Biochemist: A tyrosine on a target strand lies against several of the starting binder's side chains. It belongs to a Knr4/Smi1-like domain-containing protein from Planctomycetia, paired here with a 76-residue minibinder.

Target: MSDREDLYRRFVDRFHAGKRSRPAAEAQVETAEAALGVLWPESYRRFALDCGALYTPSLLDLIVERKSGYSDVQQFLTPRQSVTETRRSGLEPAGACLVWATDCMGNLFAFRDLPASPPRLSDAPVWLFDHEENETTVEAASFDAWLARFLDL

Starting binder: DDDLEEVELKVFRPTKKSKPFTKRVRGVELVFSDNGEDTIVEIYSDGGEPTVTVRDDPKNPDFLIVNIKKRRDDDD

Predicted starting complex, target first:
């Protein structure tokens, strides 16, 4: 079990709400990649295949309780939902993007500047699109770092 | 009954100053807003008869608790 796979398992075990997550099939990821014209970073691709779409509402309680100042995450999207939300977001024309999660207010988490052809990135910075401010900011230098900070709460 | 899925989320309570915002969960679209007197939740579904409840979070007045029950759709 890689350090990455262990990180994802620990995150899901602690924060996943409901009966079970919905791991993506490889074909579903490949279809979404083709639809968006990008290759997903290996970090998130692995997360989608091993863990998939899930809900994490308890994370908001922890963030507030600890006064961490982090933006929460509540919903990780299926590959199909990611295609729909990326296209709806308007980010696609600007930067080879993938929307993959949302917070308690419907703000969007995304990767930007993803390659269209091999090799895929090992990881990618986490961007947040804040609908109140209509701006995009970097929340973390990588998906793995972003997840890990919640486990330290 | 195994095909009935339940999801519970916390949603930030809209204020008159906030823009309306949308949550899409299990093929149900919820639009949250505040008209100055009431919190408004508009519910749209492409099929089935979802059961949606919205209640105050007893621990934190800034949040609402949203519960959605709907028959499982493999596309979701």
């Amino acid at each position: 079990m890689s350090d990455r796979e262990d990180l994802y398992r620990r995150f899901v075990d602690r924060f996943h709400a409901g009966k079970r997550s919905r791991p993506a099939a490889e074909a579903q990821v490949e279809t979404a990649e083709a639809a968006l014209g990008v290759l997903w970073p290996e970090s998130y691709r692995r997360f989608a295949l091993d863990c998939g779409a899930l809900y994490t509402p308890s994370l908001l309680d922890l963030i507030v309780e600890r006064k961490s100042g982090y933006s929460d995450v509540q919903q990780f999207l299926t590959p199909r939902q990611s295609v729909t939300e990326t296209r709806r977001s308007g980010l696609e024309p600007a930067g080879a993007c993938l929307v993959w999660a949302t917070d308690c207010m419907g703000n969007l988490f995304a990767f930007r500047d993803l390659p269209a052809s091999p090799p895929r990135l090992s990881d990618a910075p986490v961007w947040l699109f804040d609908h109140e401010e209509n701006e995009t900011t970097v929340e973390a230098a990588s998906f793995d770092a972003w997840l890990a900070r919640f486990l330290d709460l | 009954d195994d095909d009935l899925e339940e999801v519970e989320l916390k949603v930030f309570r809209p204020t008159k100053k906030s823009k309306p915002f949308t949550k899409r969960v299990r093929g149900v679209e919820l639009v949250f807003s505040d008209n100055g007197e009431d919190t408004i939740v508009e519910i749209y579904s492409d099929g089935g008869e979802p059961t949606v409840t919205v209640r105050d979070d007893p621990k934190n007045p800034d949040f609402l608790i949203v519960n959605i029950k709907k028959r499982r759709d493999d596309d979701d």

Structural biologist: Every structure and every swap's effect is inferred from computer predictions, not measured. Each candidate is compared with the parent, the best design so far.

Biochemist: How does E8D+R26K+D73E affect binding strength?

Structural biologist: Predicted strength is about the same, so the parent stays. Binder Lys26 loses the arginine's packing against target Tyr55 and keeps a positive charge near target Arg22. Hydrogen bonds to target Cys104 and Glu132 also disappear, without evident cost. The acidic positions make little or no contact.

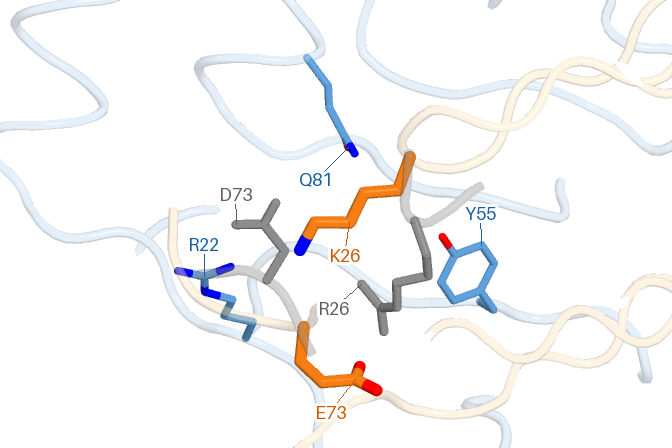
R26K+D73E near target Arg22, Tyr55 and Gln81, with old side chains gray, new ones orange and target residues blue. Dashes in these pictures mark polar contacts in a single prediction; the text goes by what most predictions agree on, which may be fewer bonds.

Biochemist: Is F21W+K23R positive, negative or null for affinity?

Structural biologist: Negative, the prediction says. In the parent, Phe21 rests on target Met105, while Lys23 hydrogen-bonds to target Thr102 and the Asp103 backbone. Larger side chains may crowd this patch, but the candidate has no reliable placement to confirm that.

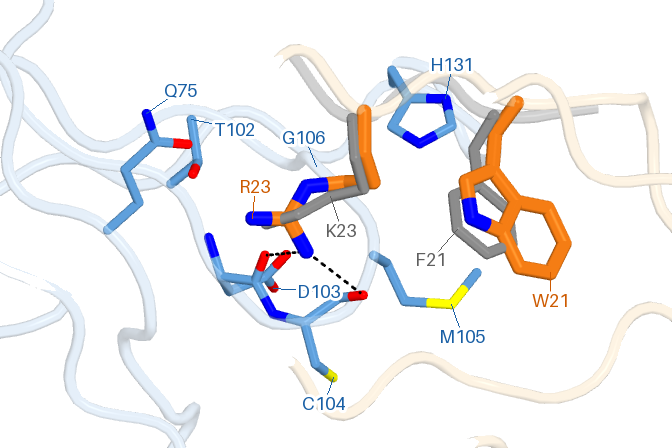
F21W+K23R beside target Thr102, Asp103 and Met105.

Biochemist: In a word or two, what does K19G+R26I do to binding?

Structural biologist: Steep predicted decline. The parent's Lys19 makes a backbone hydrogen bond to target Glu132, and its Arg26 meets target Tyr55. Flexible glycine could loosen the binder's second strand, though the new contacts are too uncertain to tell.

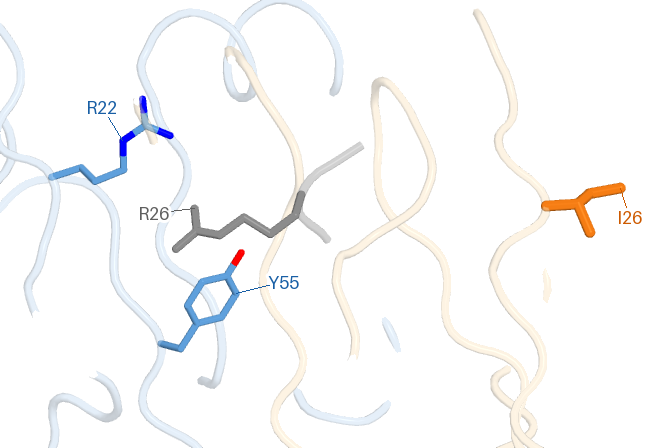
R26I laid onto the parent's pose, beside target Arg22 and Tyr55.

Biochemist: Would L9K+F12V+S18N mature affinity?

Structural biologist: No, it sharply erodes predicted affinity. The parent's Leu9 and Phe12 lie against target Tyr55 and Met105 respectively, while its Ser18 grazes target Glu132. Placing a charge in a hydrophobic contact is a plausible problem, but this candidate cannot be positioned with confidence.

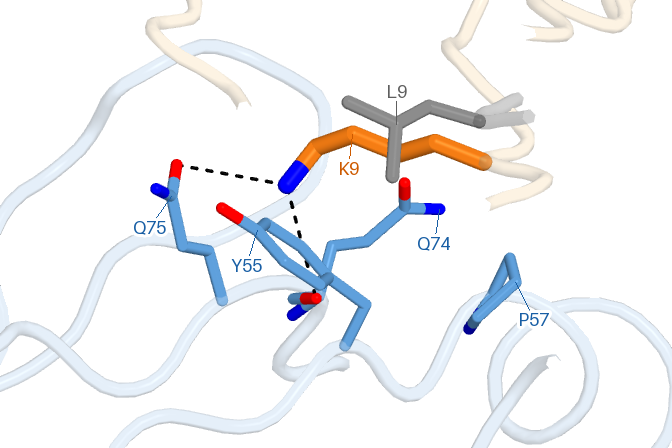
L9K near target Tyr55, Pro57, Gln74 and Gln75.

Biochemist: Does R26L+N60F retain less affinity than the parent?

Structural biologist: No, it is predicted to hold more, and becomes the parent. Binder Asn60 only brushes target Val64, whereas Phe60 spreads across Asp61, Val64 and Glu65 on that helix. Binder Lys59 gains a salt bridge to target Glu65. Binder Leu26 gives up most contact with target Tyr55 but removes a like charge near target Arg22. Either swap could help.

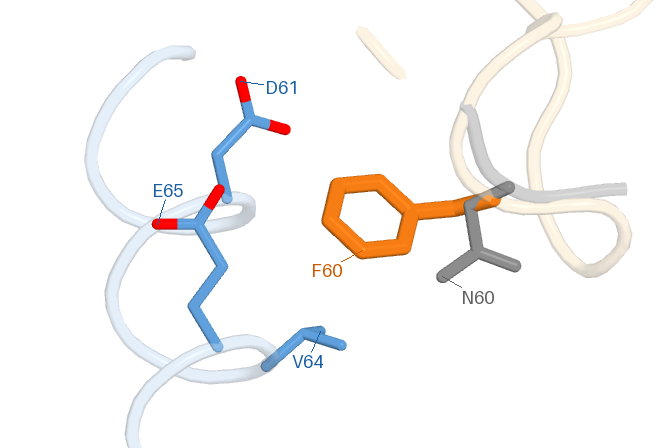
N60F beside target Asp61, Val64 and Glu65.

Biochemist: What is the impact of K59F+F63W+D76N?

Structural biologist: Computed binding strength decreases. Binder Phe59 cannot form the salt bridge, and Trp63 keeps the old ring's contact with target Leu60 but loses Val64. Binder Phe60 also loses much of its packing, suggesting a disturbed fit along the helix. The binder's Asn76 only skims target Arg22.

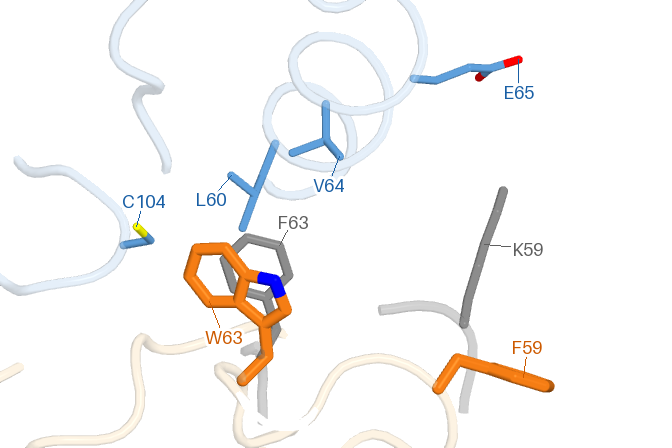
K59F+F63W near target Leu60, Val64 and Glu65.

Biochemist: How would you rate P20S+V25M for affinity?

Structural biologist: Negative, by prediction. Binder position 20 still grazes target His131, and Met25 meets target Tyr55 as valine does. The contacts leave the drop unexplained.

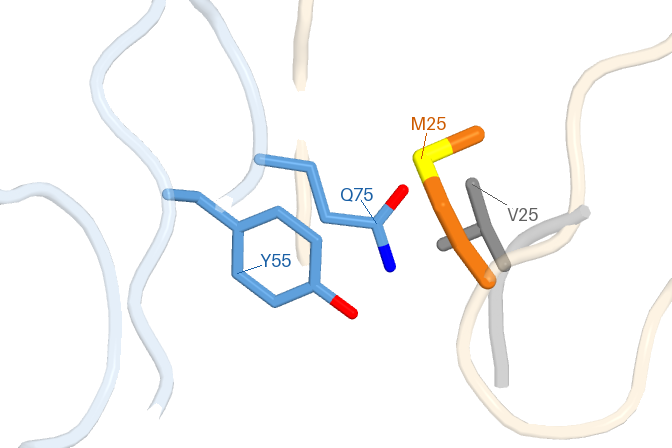
V25M beside target Tyr55 and Gln75.

Biochemist: Briefly, what follows from F12K+K19R+R24K?

Structural biologist: A decline in modelled binding. Binder Lys12 preserves the old contacts, but Arg19 loses its hydrogen bond and packing with target Glu132, which bonds to binder Ser18 instead. Binder Lys24 keeps the salt bridge to target Glu85 but no longer lies against target Arg88. Arginine's flat end group may suit that surface better.

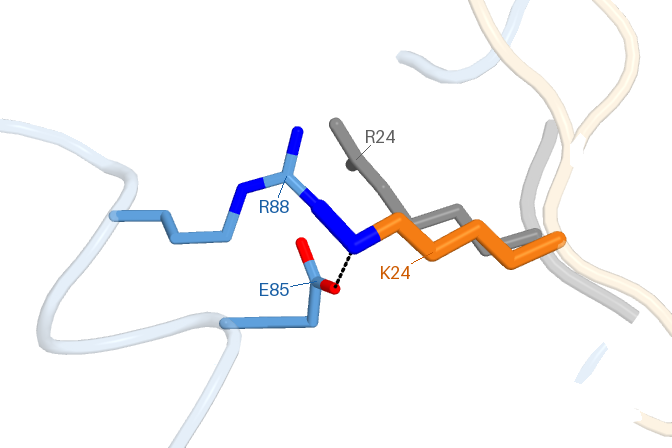
R24K beside target Glu85 and Arg88.

Biochemist: Is F12L+F63Y an affinity-maturing change?

Structural biologist: Yes, predicted affinity rises, and both swaps carry forward. Binder Leu12 keeps the packing against target Met105 and the backbone-to-backbone bond with target Cys104, so neither needs a ring. Binder Tyr63 covers target Leu60 and Val64 as phenylalanine does. These unchanged contacts don't explain the gain.

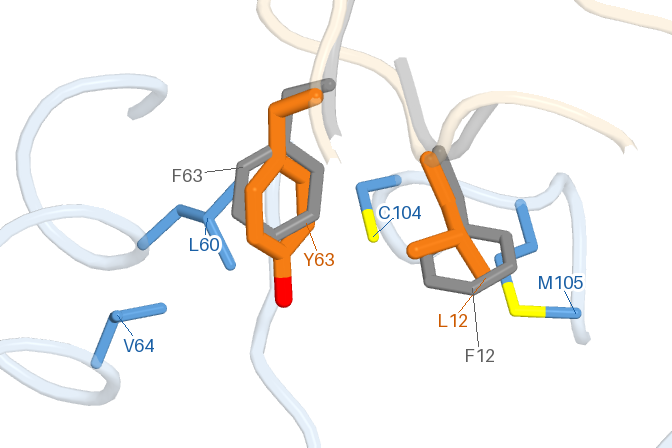
F12L+F63Y with target Leu60, Val64, Cys104 and Met105.

Biochemist: Does K19R+F60N+Y63F retain less affinity than this parent?

Structural biologist: Yes, it is expected to retain less. Back at asparagine, binder position 60 hardly reaches the target helix, while Phe63 keeps the tyrosine's contacts. Binder Arg19 trades packing against target His131 and Glu132, and a bond to the latter, for a bond to the His131 backbone. Lost packing at either site may contribute.

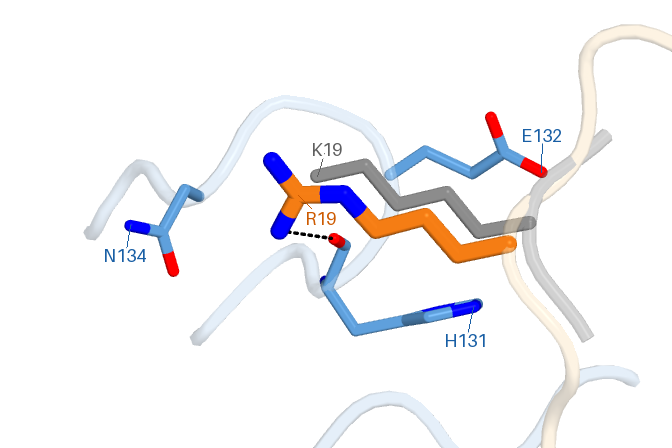
K19R near target His131, Glu132 and Asn134.

Biochemist: What happens to binding with P20S+V25A+D76K?

Structural biologist: Predicted strength decreases. Binder Ala25 seems too short to maintain valine's packing against target Tyr55. Binder Ser20 still skims target His131, and position 76 stays free. P20S also accompanies the earlier V25M, so losing proline could underlie both drops.

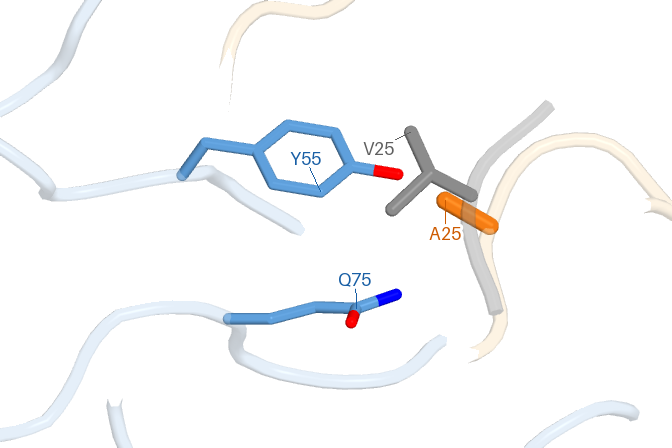
V25A beside target Tyr55 and Gln75.

Biochemist: Positive, negative or null for V25I+F60V?

Structural biologist: Null for predicted affinity, so the parent stays. Binder Ile25 still meets target Tyr55, while Val60 loses the ring's helix contacts. That cautions against crediting Phe60 alone for the earlier gain, although isoleucine might be compensating here.

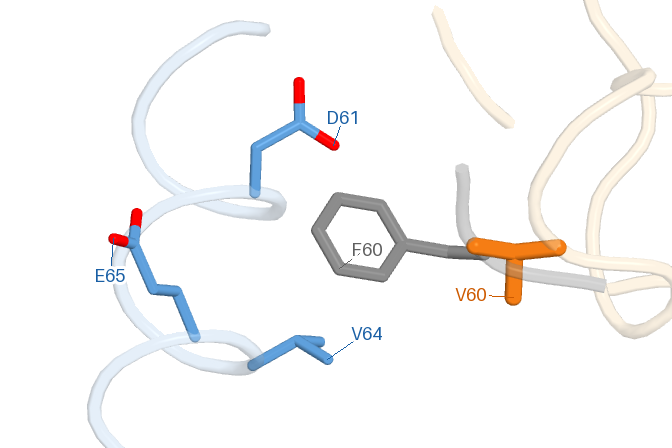
F60V near target Asp61, Val64 and Glu65.

Biochemist: What is the short verdict on E5K+L9V?

Structural biologist: A large decline in computed binding. Binder Leu9 sits against target Tyr55 and Gln74, which the shorter valine scarcely reaches, and binder Lys10 loses its packing with target Asp61. A new salt bridge from binder Asp75 to target Arg80 evidently doesn't compensate. Binder position 5 has no lasting contact either way, making Val9 the likelier cause.

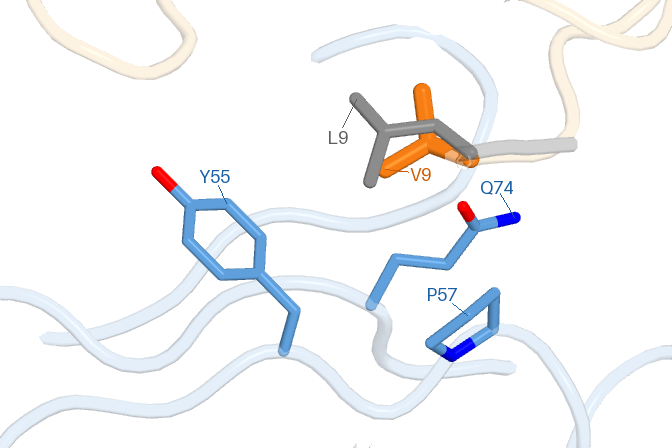
L9V beside target Tyr55, Pro57 and Gln74.

Biochemist: Would R24F+D76E count as affinity maturation?

Structural biologist: No, modelled affinity erodes severely. Binder Phe24 keeps the backbone bond to target Gln75 and lies against target Glu85 and Arg88, but cannot form arginine's salt bridge. A nonpolar ring may suit that charged patch poorly. Binder Phe60 also loses target Glu65, while binder Glu76 merely brushes target Arg80.

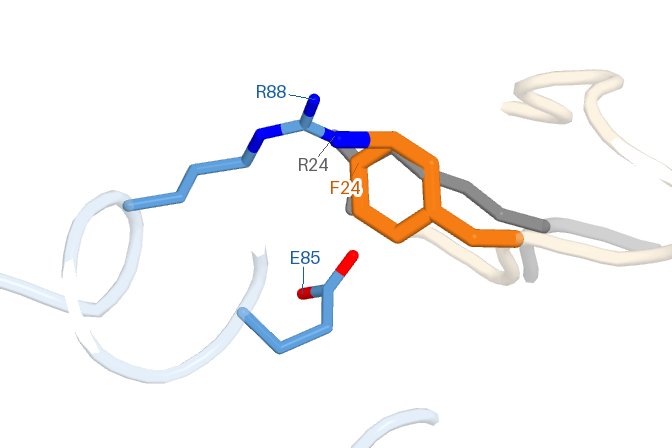
R24F beside target Glu85 and Arg88.

Biochemist: Does K10T+K19D hold less affinity than the parent?

Structural biologist: Yes, far less in the prediction. Binder Thr10 keeps contact with target Leu60 and the backbone bond to target Gln74, but loses lysine's salt bridge and packing with target Asp61. Binder Asp19 loses its hold on target His131 and Glu132. Both swaps remove positive charge beside target acids, a plausible cause.

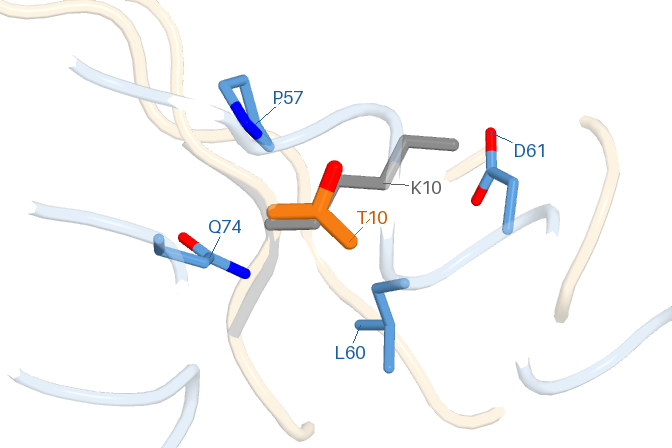
K10T near target Leu60, Asp61 and Gln74.

Biochemist: How does K23I+I40V+D73N change binding strength?

Structural biologist: Predicted strength increases, making this the parent. Binder Ile23 exchanges hydrogen bonds to target Thr102 and Asp103 for hydrophobic contact with target Met105. Binder positions 40 and 73 make no stable target contact, so Ile23 is the likeliest contributor, though it isn't tested alone. The gain comes despite binder Arg24 losing its salt bridge and backbone bond, and binder Lys19 its packing with target Glu132.

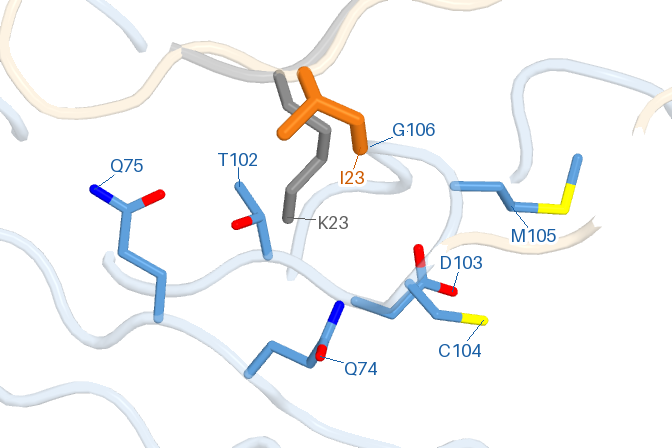
K23I beside target Thr102, Asp103 and Met105.

Biochemist: How does F21T+V25I rate for affinity?

Structural biologist: Strongly negative, as predicted. Binder Thr21 still meets target Met105, and binder Ile25 target Tyr55, but binder Ile23 loses its contact with that methionine. Gains elsewhere, including binder Arg24's restored salt bridge, don't rescue it. Since V25I also appears in a neutral candidate, the missing ring is the stronger suspect.

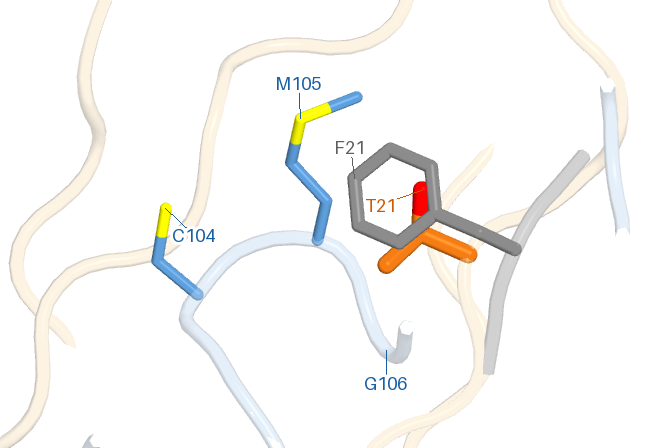
F21T near target Cys104, Met105 and Gly106.

Biochemist: Which design comes out best overall?

Structural biologist: The one carrying F12L+K23I+R26L+I40V+N60F+F63Y+D73N. It is predicted to bind far better than the start, with a confidently modelled interface.

Final binder: DDDLEEVELKVLRPTKKSKPFTIRVLGVELVFSDNGEDTVVEIYSDGGEPTVTVRDDPKFPDYLIVNIKKRRNDDD

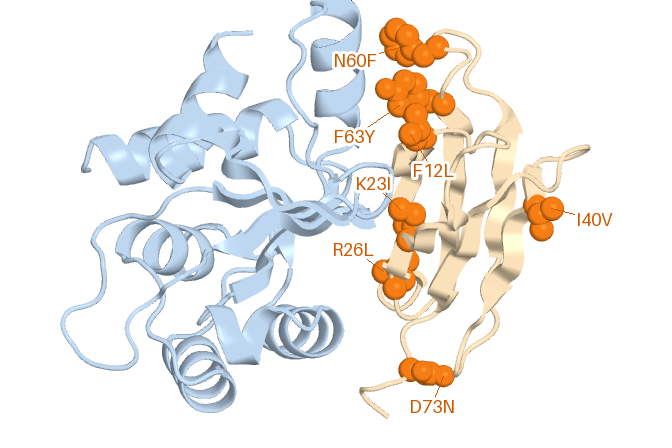
The final complex, with the target pale blue, the binder pale orange and side chains that differ from the start as orange spheres.

Biochemist: So what does this target want from a binder?

Structural biologist: The predictions favor hydrophobic cover for target Tyr55, from binder Val7, Leu9 and Val25, and for target Met105, from binder Leu12, Phe21 and Ile23. Backbone bonds from binder positions 10 and 12 hold target Gln74 and Cys104. Along the target helix from Leu60 to Glu65, binder Tyr63 and Phe60 supply packing, though the latter appears replaceable. Binder Lys10 and Lys59 pair with target Asp61 and Glu65, and binder Arg24 lies against target Arg88.

Because the swaps come in groups, individual warnings are tentative. In the binder, the predictions disfavor shortening or charging Leu9, replacing Phe21 or Arg24, giving up the lysines at 10, 19 or 59, and putting serine at 20 or tryptophan at 63.